# Side-chain swaps in a nanobody modelled against a Leisingera NIPSNAP family protein

Target, possibly a single domain of the protein: MLYDLRTYRCRPGTMRRQLDFYAEQGFDAQRRHLGEPLFYGSVETGDVNSYVHLWQYRDAADRQTRRAALYKDPDWLEYRTRGAAFGYQTEQHNTLLRPAAFWTPPHQD

Starting nanobody (VHH): QVQLVESGGGLVQAGGSLRLSCAASGFISSGATMAWYRQAPGKEREWVAAIYGGDGKKKYADSVKGRFTISRDNAKNTVYLQMNSLKPEDTAVYYCYVASRLSYWGQGTQVTVSA

Structure prediction before any mutation:
């Protein structure tokens, strides 16, 4: 299993607008290729102008394949173009993670 | 493991209808998204329709909106694609896809629409 923990930072005062925009125009396009995220939410303390989302894949090849399909999706391309024009996001980070051998994800009954 | 088996493909005249089925063997999370893709000869595989596990929402590619309907029978672990008003441009191999922790693909079923 491979996990992709993504942290996106927004200009102060724009995070709600970014999340509303994503919910309306990006989320369905992303999840039909990547599946449902394990988590999607805003940072409550610390870097409060950030939101975090967690995705899971079989391995690096699966991640590459699903993401390649996503970046050919017309709805996703339009979402990205409009997102760039709005300019709410200022930074994107991701961290690829491997689960510890003893740990089983609770949402994969 | 999950195995996906498509059925219901075949040869049909333009304007006709077909119903594709995809039966899943093994466990599929109730939160999994199920979808159909298609690939015409010499073209890249493209998304056609999805039914989302979280909220049951349905979405369609613009090229099939109003003609195709996706549905799911949770008791039978099966997803369907009802294809109406078929056009020669719909000719392709249709693949069932499940997106969850793992991605699963069916073997594909051929749909051929004659003019």
């Amino acid at each position: 299993m491979l996990y992709d923990l993504r942290t996106y930072r927004c200009r102060p005062g724009t995070m709600r607008r970014q999340l509303d925009f994503y919910a309306e125009q990006g989320f369905d396009a992303q999840r039909r290729h990547l599946g449902e995220p394990l988590f999607y939410g805003s940072v409550e303390t610390g870097d409060v102008n950030s939101y975090v989302h967690l995705w899971q894949y079989r391995d690096a090849a699966d991640r590459q394949t699903r993401r390649a399909a996503l970046y050919k999706d017309p709805d996703w391309l339009e979402y990205r173009t409009r997102g760039a024009a709005f300019g709410y996001q200022t930074e994107q980070h991701n961290t690829l993670l491997r689960p510890a051998a003893f740990w089983t994800p609770p949402h994969q009954d | 493991q999950v195995q996906l088996v498509e059925s219901g493909g075949g040869l049909v005249q333009a304007g006709g209808s077909l119903r594709l089925s995809c039966a899943a063997s093994g466990f599929i999370s109730s939160g999994a998204t199920m979808a159909w893709y298609r690939q015409a000869p010499g073209k890249e595989r493209e998304w056609v329709a999805a039914i989302y596990g979280g909220d049951g929402k349905k979405k369609y590619a613009d090229s099939v909106k109003g003609r195709f309907t996706i549905s799911r029978d949770n008791a039978k672990n099966t997803v369907y694609l009802q294809m109406n008003s078929l056009k020669p441009e719909d000719t392709a191999v249709y693949y069932c896809y499940v997106a969850s922790r793992l991605s699963y693909w069916g073997q594909g079923t051929q749909v051929t629409v004659s003019a």

The site comprised helical target residues (including D28, R31–L34, D62, R66 and K72), strand residues Q56 and Y57, and loop residues such as M1, G35–P37, R58 and D109. The binder's CDR2 and nearby framework lay against target D28–H33, while CDR3 reached R58, D62 and R66. Numbering is sequential along each chain and follows no antibody scheme.

Nothing was measured: all structures and effects on binding were computed. Each variant was built on the working design, the best so far, and compared with it.

## 1. A50S

Relative to the starting design, A50S made the predicted interaction weaker. Binder A50, in CDR2, had rested against target R32, and the serine variant could not be placed reliably. A hydroxyl may be costly at a small nonpolar contact if it finds no partner.

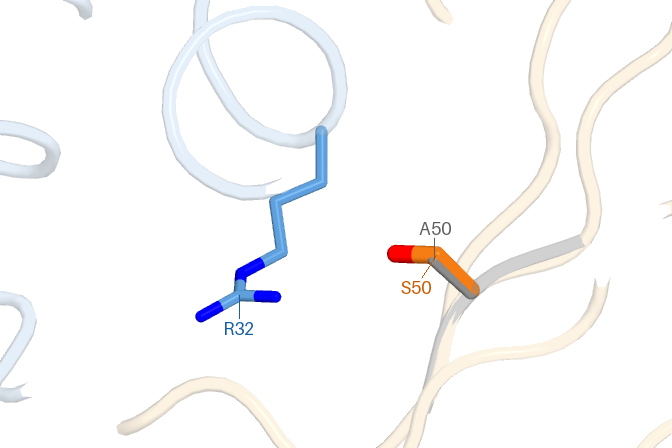
A50S beside target R32, with the variant laid onto the earlier pose (old side chain gray, new orange, target residues blue). Here and below, any dashes link polar atoms that lie close in one sampled model; only those that persist from model to model count as bonds in the text.

## 2. A99D

A99D was a predicted downgrade to binding. Binder A99, in CDR3, had only grazed target H33, L34, G35 and R66, and its replacement left the pose uncertain. Despite the nearby arginine, the spot may be too confined for a carboxylate, which is costly to strip of water.

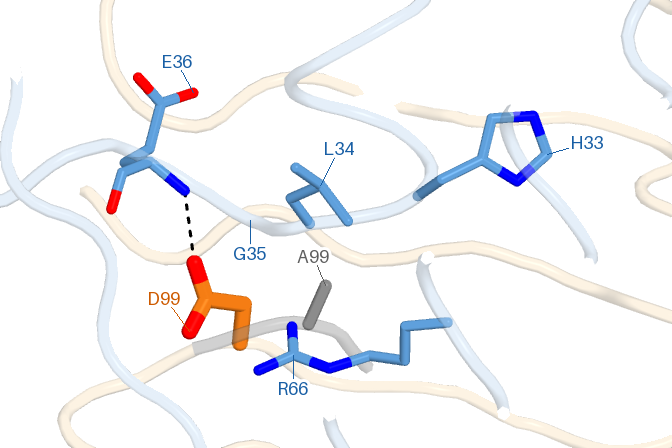
A99D with target H33, L34, G35, E36 and R66.

## 3. S100K

With S100K, the modelled interaction was reinforced, and the swap was carried forward. The CDR3 serine had hydrogen-bonded through its backbone to target R66, whereas the lysine lay against D109. A long, positive side chain plausibly suited this acidic chain end, outweighing lost packing of binder F27 on target D109 and binder R101 on target M1.

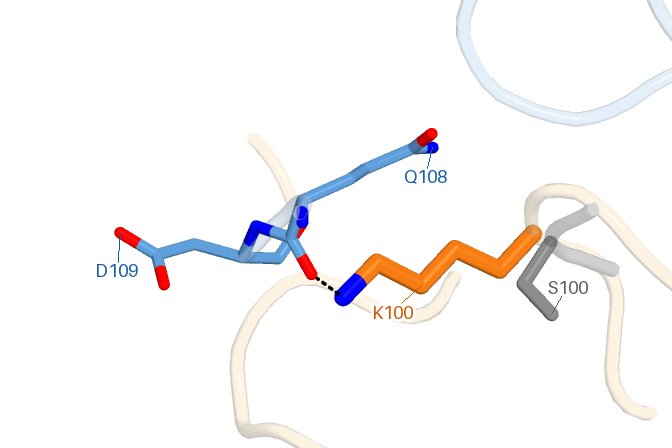
S100K with target Q108 and D109.

## 4. G31F+Y52R+R101N+L102V

Once G31F+Y52R+R101N+L102V was made, the binder was expected to grip far more loosely, and no dependable pose emerged. Binder G31, in CDR1, had skimmed target E36. Binder Y52 had packed and hydrogen-bonded at target D28–R32, while binder R101 and L102 had covered target L38, Q56, M1 and R58. Placing arginine beside target R31 and R32 may have caused repulsion, but no swap could be blamed individually.

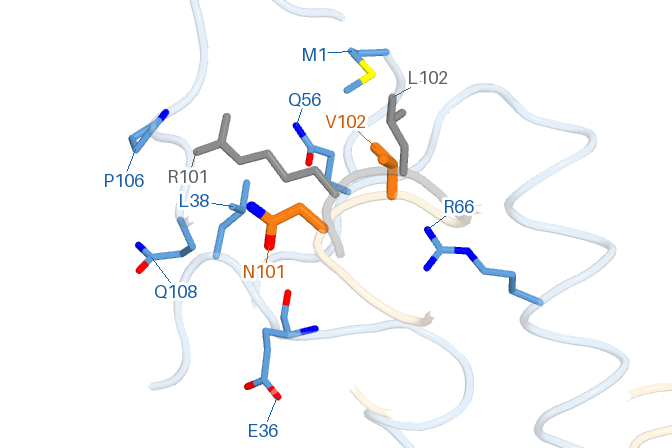
R101N and L102V with target M1, L38, Q56 and R66 among the surrounding residues.

## 5. L102F

Compared with the working design, L102F strengthened the predicted interaction and was kept. Both side chains at this CDR3 position touched target M1 and R58, so their partners alone did not explain the gain. A small adjustment of the pose may have helped: binder F27 regained target D109, binder K59 packed against target D28, and the binder K100 backbone bonded to target R66.

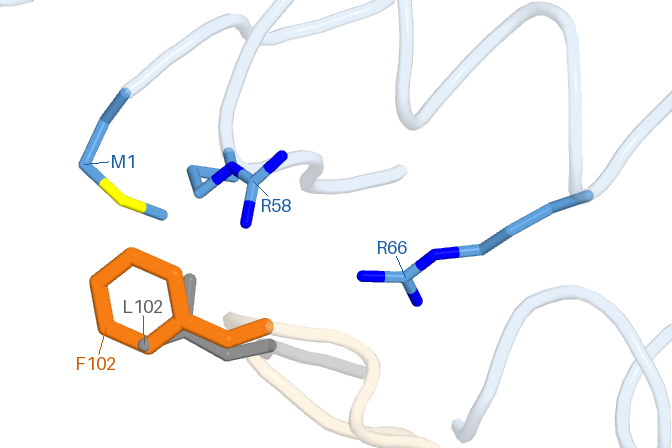
L102F with target M1, R58 and R66.

## 6. G31L

G31L counted as a downgrade to predicted binding. The glycine had lightly touched target E36, but leucine found no lasting partner. Binder F27 lost its packing on target D109, binder K100 its salt bridge to that residue, and binder K57 its packing on target D28. CDR1 may depend on glycine's flexibility or small size here.

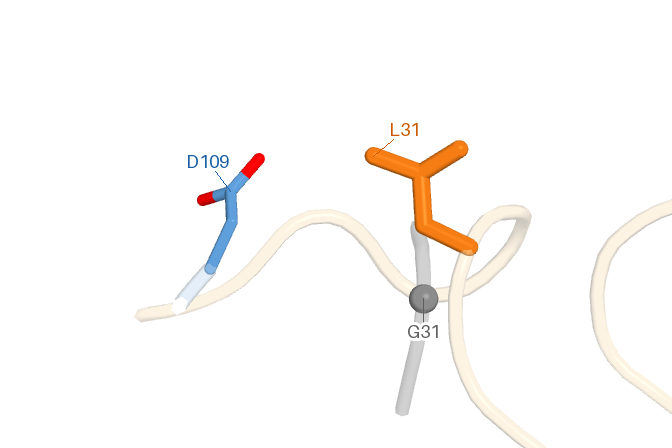
G31L with target D109.

## 7. S29N

S29N undermined the computed interaction. Binder S29, in CDR1, had sat against target D109, which asparagine only brushed. The salt bridge from binder K100 to target D109 and the hydrogen bond from binder R101 to target Q108 also disappeared. The larger amide may have unsettled the target's tail.

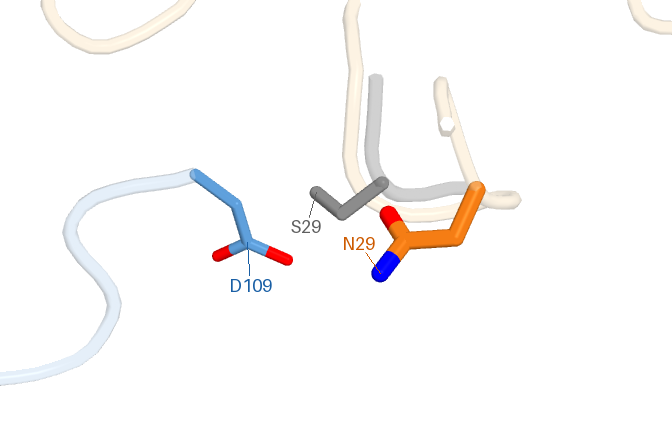
S29N with target D109.

## 8. D55N+K100S+F102L+S103P

After D55N+K100S+F102L+S103P, the predicted grip was much looser. In CDR2, neutral N55 gave up the aspartate's salt bridge to target R31. Binder S100 made a backbone bond to target E36 but lacked the lysine's links to D109 and R66, and binder P103 lacked the serine's hydrogen bond to target D62.

Binder L102 touched a broader patch, adding target Q56 and Y57, yet the variant still lost. It had undone both earlier gains and removed polar pairings, so the cost could not be apportioned.

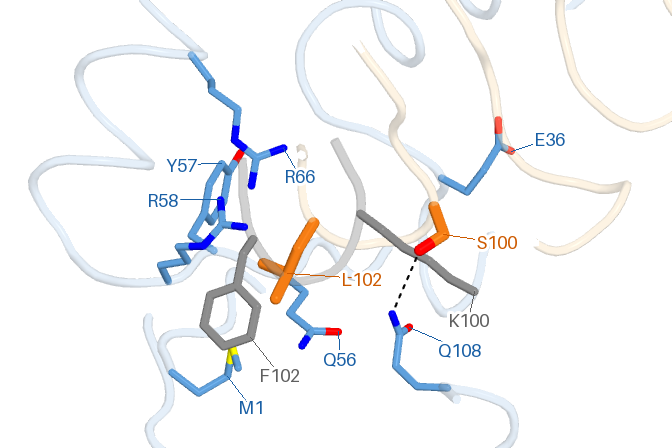
F102L and K100S with target M1, E36, Q56, Y57, R58, R66 and Q108.

## 9. G31L+K100R

Relative to the working design, G31L+K100R weakened the modelled interaction. Binder L31 again had no stable contact. Binder R100 kept the positive charge but only grazed target R66 and D109, where lysine had formed a backbone bond and a salt bridge, respectively. Since G31L had already lost alone, the result showed only that arginine did not rescue it.

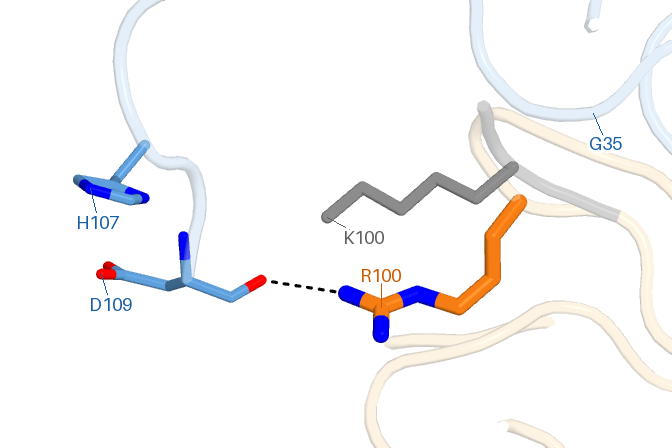
K100R with target G35, H107 and D109.

## 10. Y97W

Y97W was a large predicted downgrade, with no trustworthy placement of the binder. Binder Y97, at the base of CDR3, had packed against target H33 and hydrogen-bonded to its backbone. Tryptophan is aromatic too, but it is bulkier and lacks the hydroxyl, so it probably could not reproduce that fit.

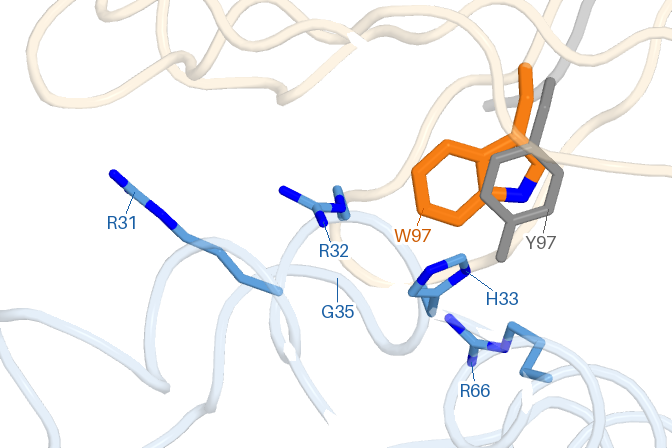
Y97W with target R31, R32, H33, G35 and R66.

## 11. G53Y+A99R+K100R+R101E

With G53Y+A99R+K100R+R101E, the computed interaction was severely undermined and the pose became uncertain. Large side chains replaced binder G53, near target E36, and binder A99, near target H33–G35. The swaps also altered binder K100, the partner of target D109, and reversed the charge of binder R101, which had contacted target M1, Q56, R66 and Q108. Crowding and charge reversal were both plausible causes.

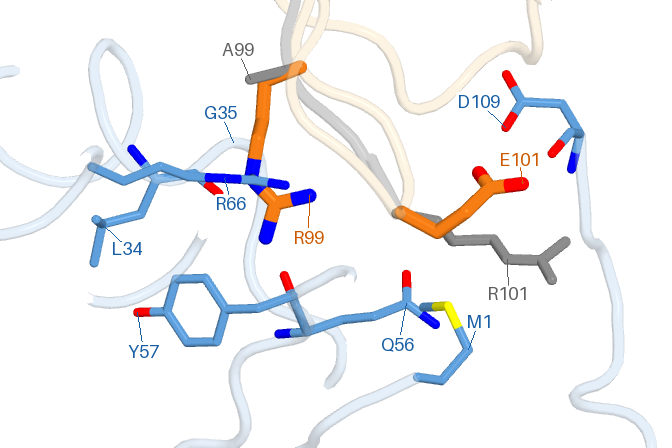
R101E and A99R laid onto the earlier pose, with target M1, L34, G35, Q56, Y57, R66 and D109.

## 12. G54Y+D55T+K100D+S103P

Once G54Y+D55T+K100D+S103P was introduced, a far looser grip was predicted, without a credible pose. Binder G54, in CDR2, had bonded to target E36 through its backbone. The other swaps removed the binder side chains paired with target R31, D109 and D62, and binder D100 may have repelled target D109. Their separate effects were unresolved.

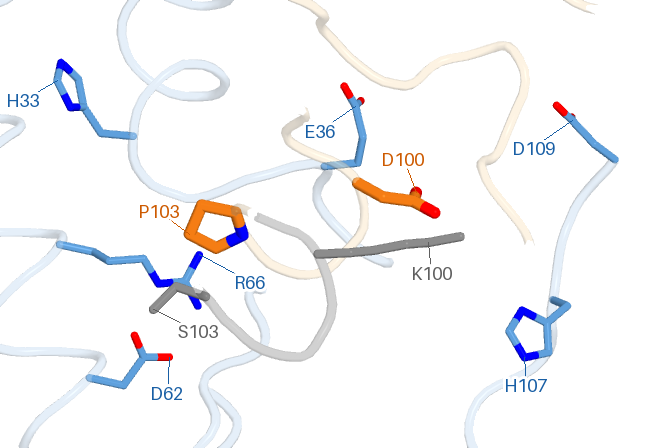
K100D and S103P with target H33, E36, D62, R66, H107 and D109.

## 13. S103Y

Against the working design, S103Y made the predicted interaction much weaker, and the binder could not be docked with confidence. Binder S103, in CDR3, had hydrogen-bonded to target D62 while lying against R66. Tyrosine carries its hydroxyl much farther from the backbone, and its ring probably did not fit between these helical residues.

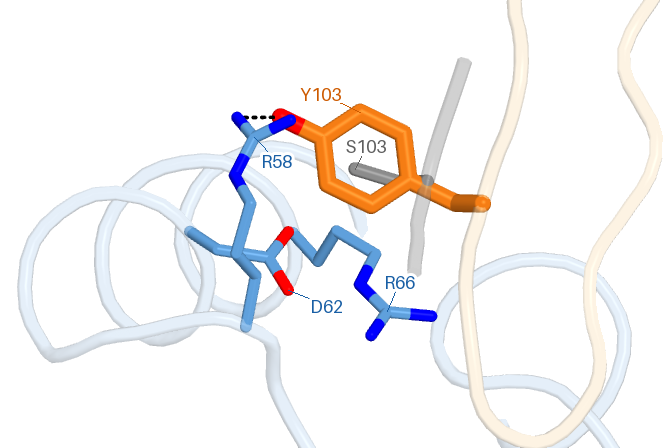
S103Y with target R58, D62 and R66.

## 14. G31L+G54Y

G31L+G54Y amounted to a downgrade in modelled binding. Binder Y54 packed against target E36 in place of the glycine's backbone bond. Binder L31 again lacked a steady partner, and binder K59 lost its packing on target D28. Because G31L was unfavorable alone, this variant said little about tyrosine at position 54.

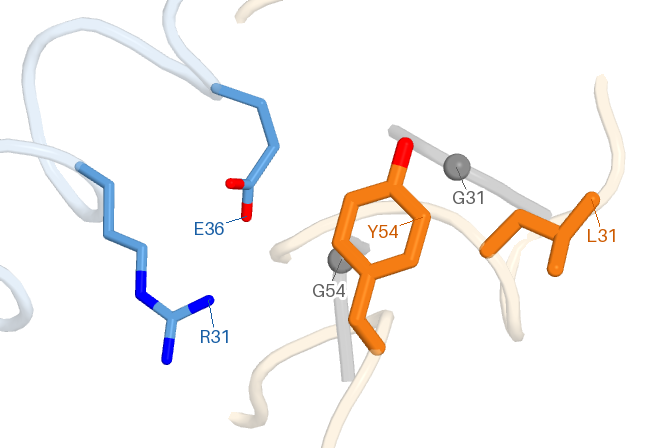
G54Y and G31L with target R31 and E36.

## 15. T33V+Y52F+G54R+F102G

T33V+Y52F+G54R+F102G reinforced the predicted interaction, and this variant became the working design. In CDR1, binder V33 settled against target R32, G35 and E36, which threonine had only skimmed. Valine has a similar shape with a methyl replacing the hydroxyl, which may have favored closer packing. Binder R54 lay against target E36, although no salt bridge appeared.

Binder F52 retained packing on target D28, R31 and R32 but lost the tyrosine's hydrogen bonds, and binder G102 gave up the ring's packing on target M1 and R58. The combination tolerated those losses, but no single swap could be credited.

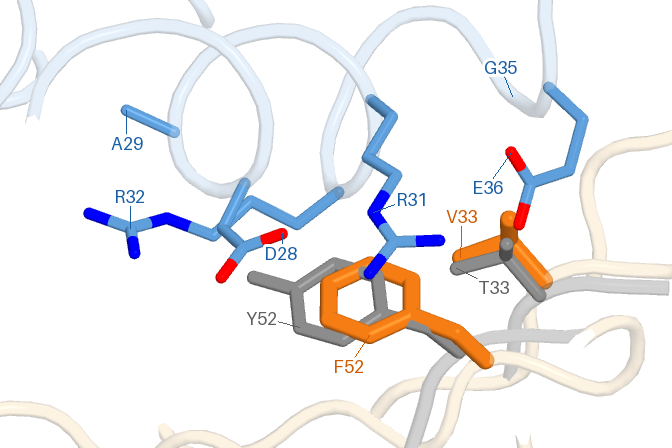
Y52F and T33V with target D28, A29, R31, R32, G35 and E36.

## 16. F52Y+R54Y

After F52Y+R54Y, the binder was expected to grip more tightly, and both swaps were retained. Binder Y52 recovered its hydrogen bond to the target D28 backbone. Binder Y54 packed on target E36, bonded to it through its own backbone, and hydrogen-bonded to the backbone of target P37. Binder G53 also gained a backbone bond to target E36, and binder S29 packed against target D109.

Both tyrosines thus combined packing with hydrogen bonding, a plausible reason for the gain, although their contributions were not separated. The earlier losses involving G54Y may have come from its companion swaps.

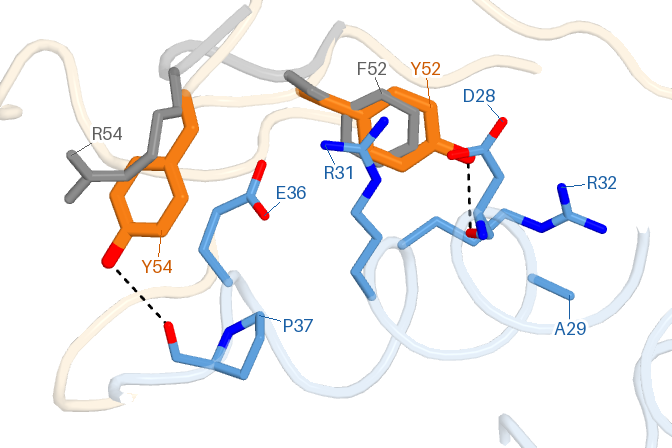
F52Y and R54Y with target D28, A29, R31, R32, E36 and P37.

## 17. D55Y

Relative to the working design, D55Y greatly weakened the predicted interaction. Binder D55 had formed a salt bridge with target R31, despite lying near the like charge of E36, whereas tyrosine made no persistent contact. Neighboring binder Y54 lost its hold on target E36, and binder G102 its backbone bond to target R66. The salt bridge probably helped position CDR2.

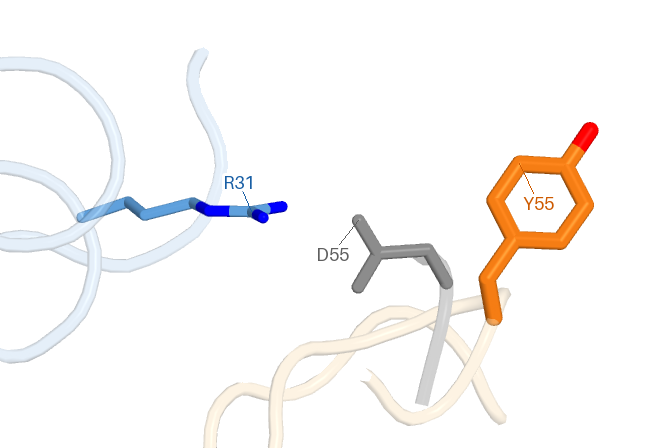
D55Y with target R31.

## Final design and target preferences

The best design was variant 16, which differed from the start by T33V+G54Y+S100K+L102G. It had a confidently modelled interface and far better predicted binding than the starting nanobody.

Final sequence: QVQLVESGGGLVQAGGSLRLSCAASGFISSGAVMAWYRQAPGKEREWVAAIYGYDGKKKYADSVKGRFTISRDNAKNTVYLQMNSLKPEDTAVYYCYVAKRGSYWGQGTQVTVSA

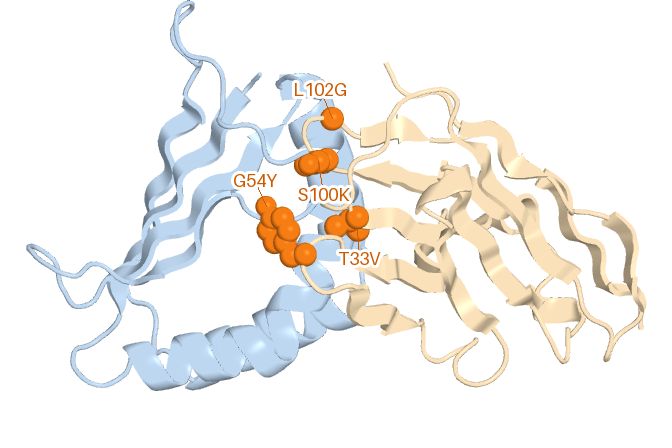
The whole final complex, with the target pale blue, the binder pale orange and side chains differing from the start as orange spheres.

Along target D28–P37, the predictions favored tyrosines able to pack and hydrogen-bond at binder positions 52, 54 and 97, alongside small nonpolar residues at 33 and 50. Charges were matched, with binder D55 facing target R31 and binder K57 and K59 facing target D28. Framework Y37, W47 and E44, never varied, engaged target H33, R32 and K72.

In CDR3, the predictions favored a short hydrogen-bonding side chain at 103 for target D62, and the final model used backbone bonds to target R58 and R66. Lysine was preferred to serine at binder position 100, although its contact with target D109 did not persist. Position 102 had no clear size requirement: phenylalanine beat leucine, yet the best design carried glycine.

The predictions argued against enlarging binder S29, G31, Y97 or S103, introducing a hydroxyl at A50 or an acid at A99, and trading the charge of D55 for an aromatic ring.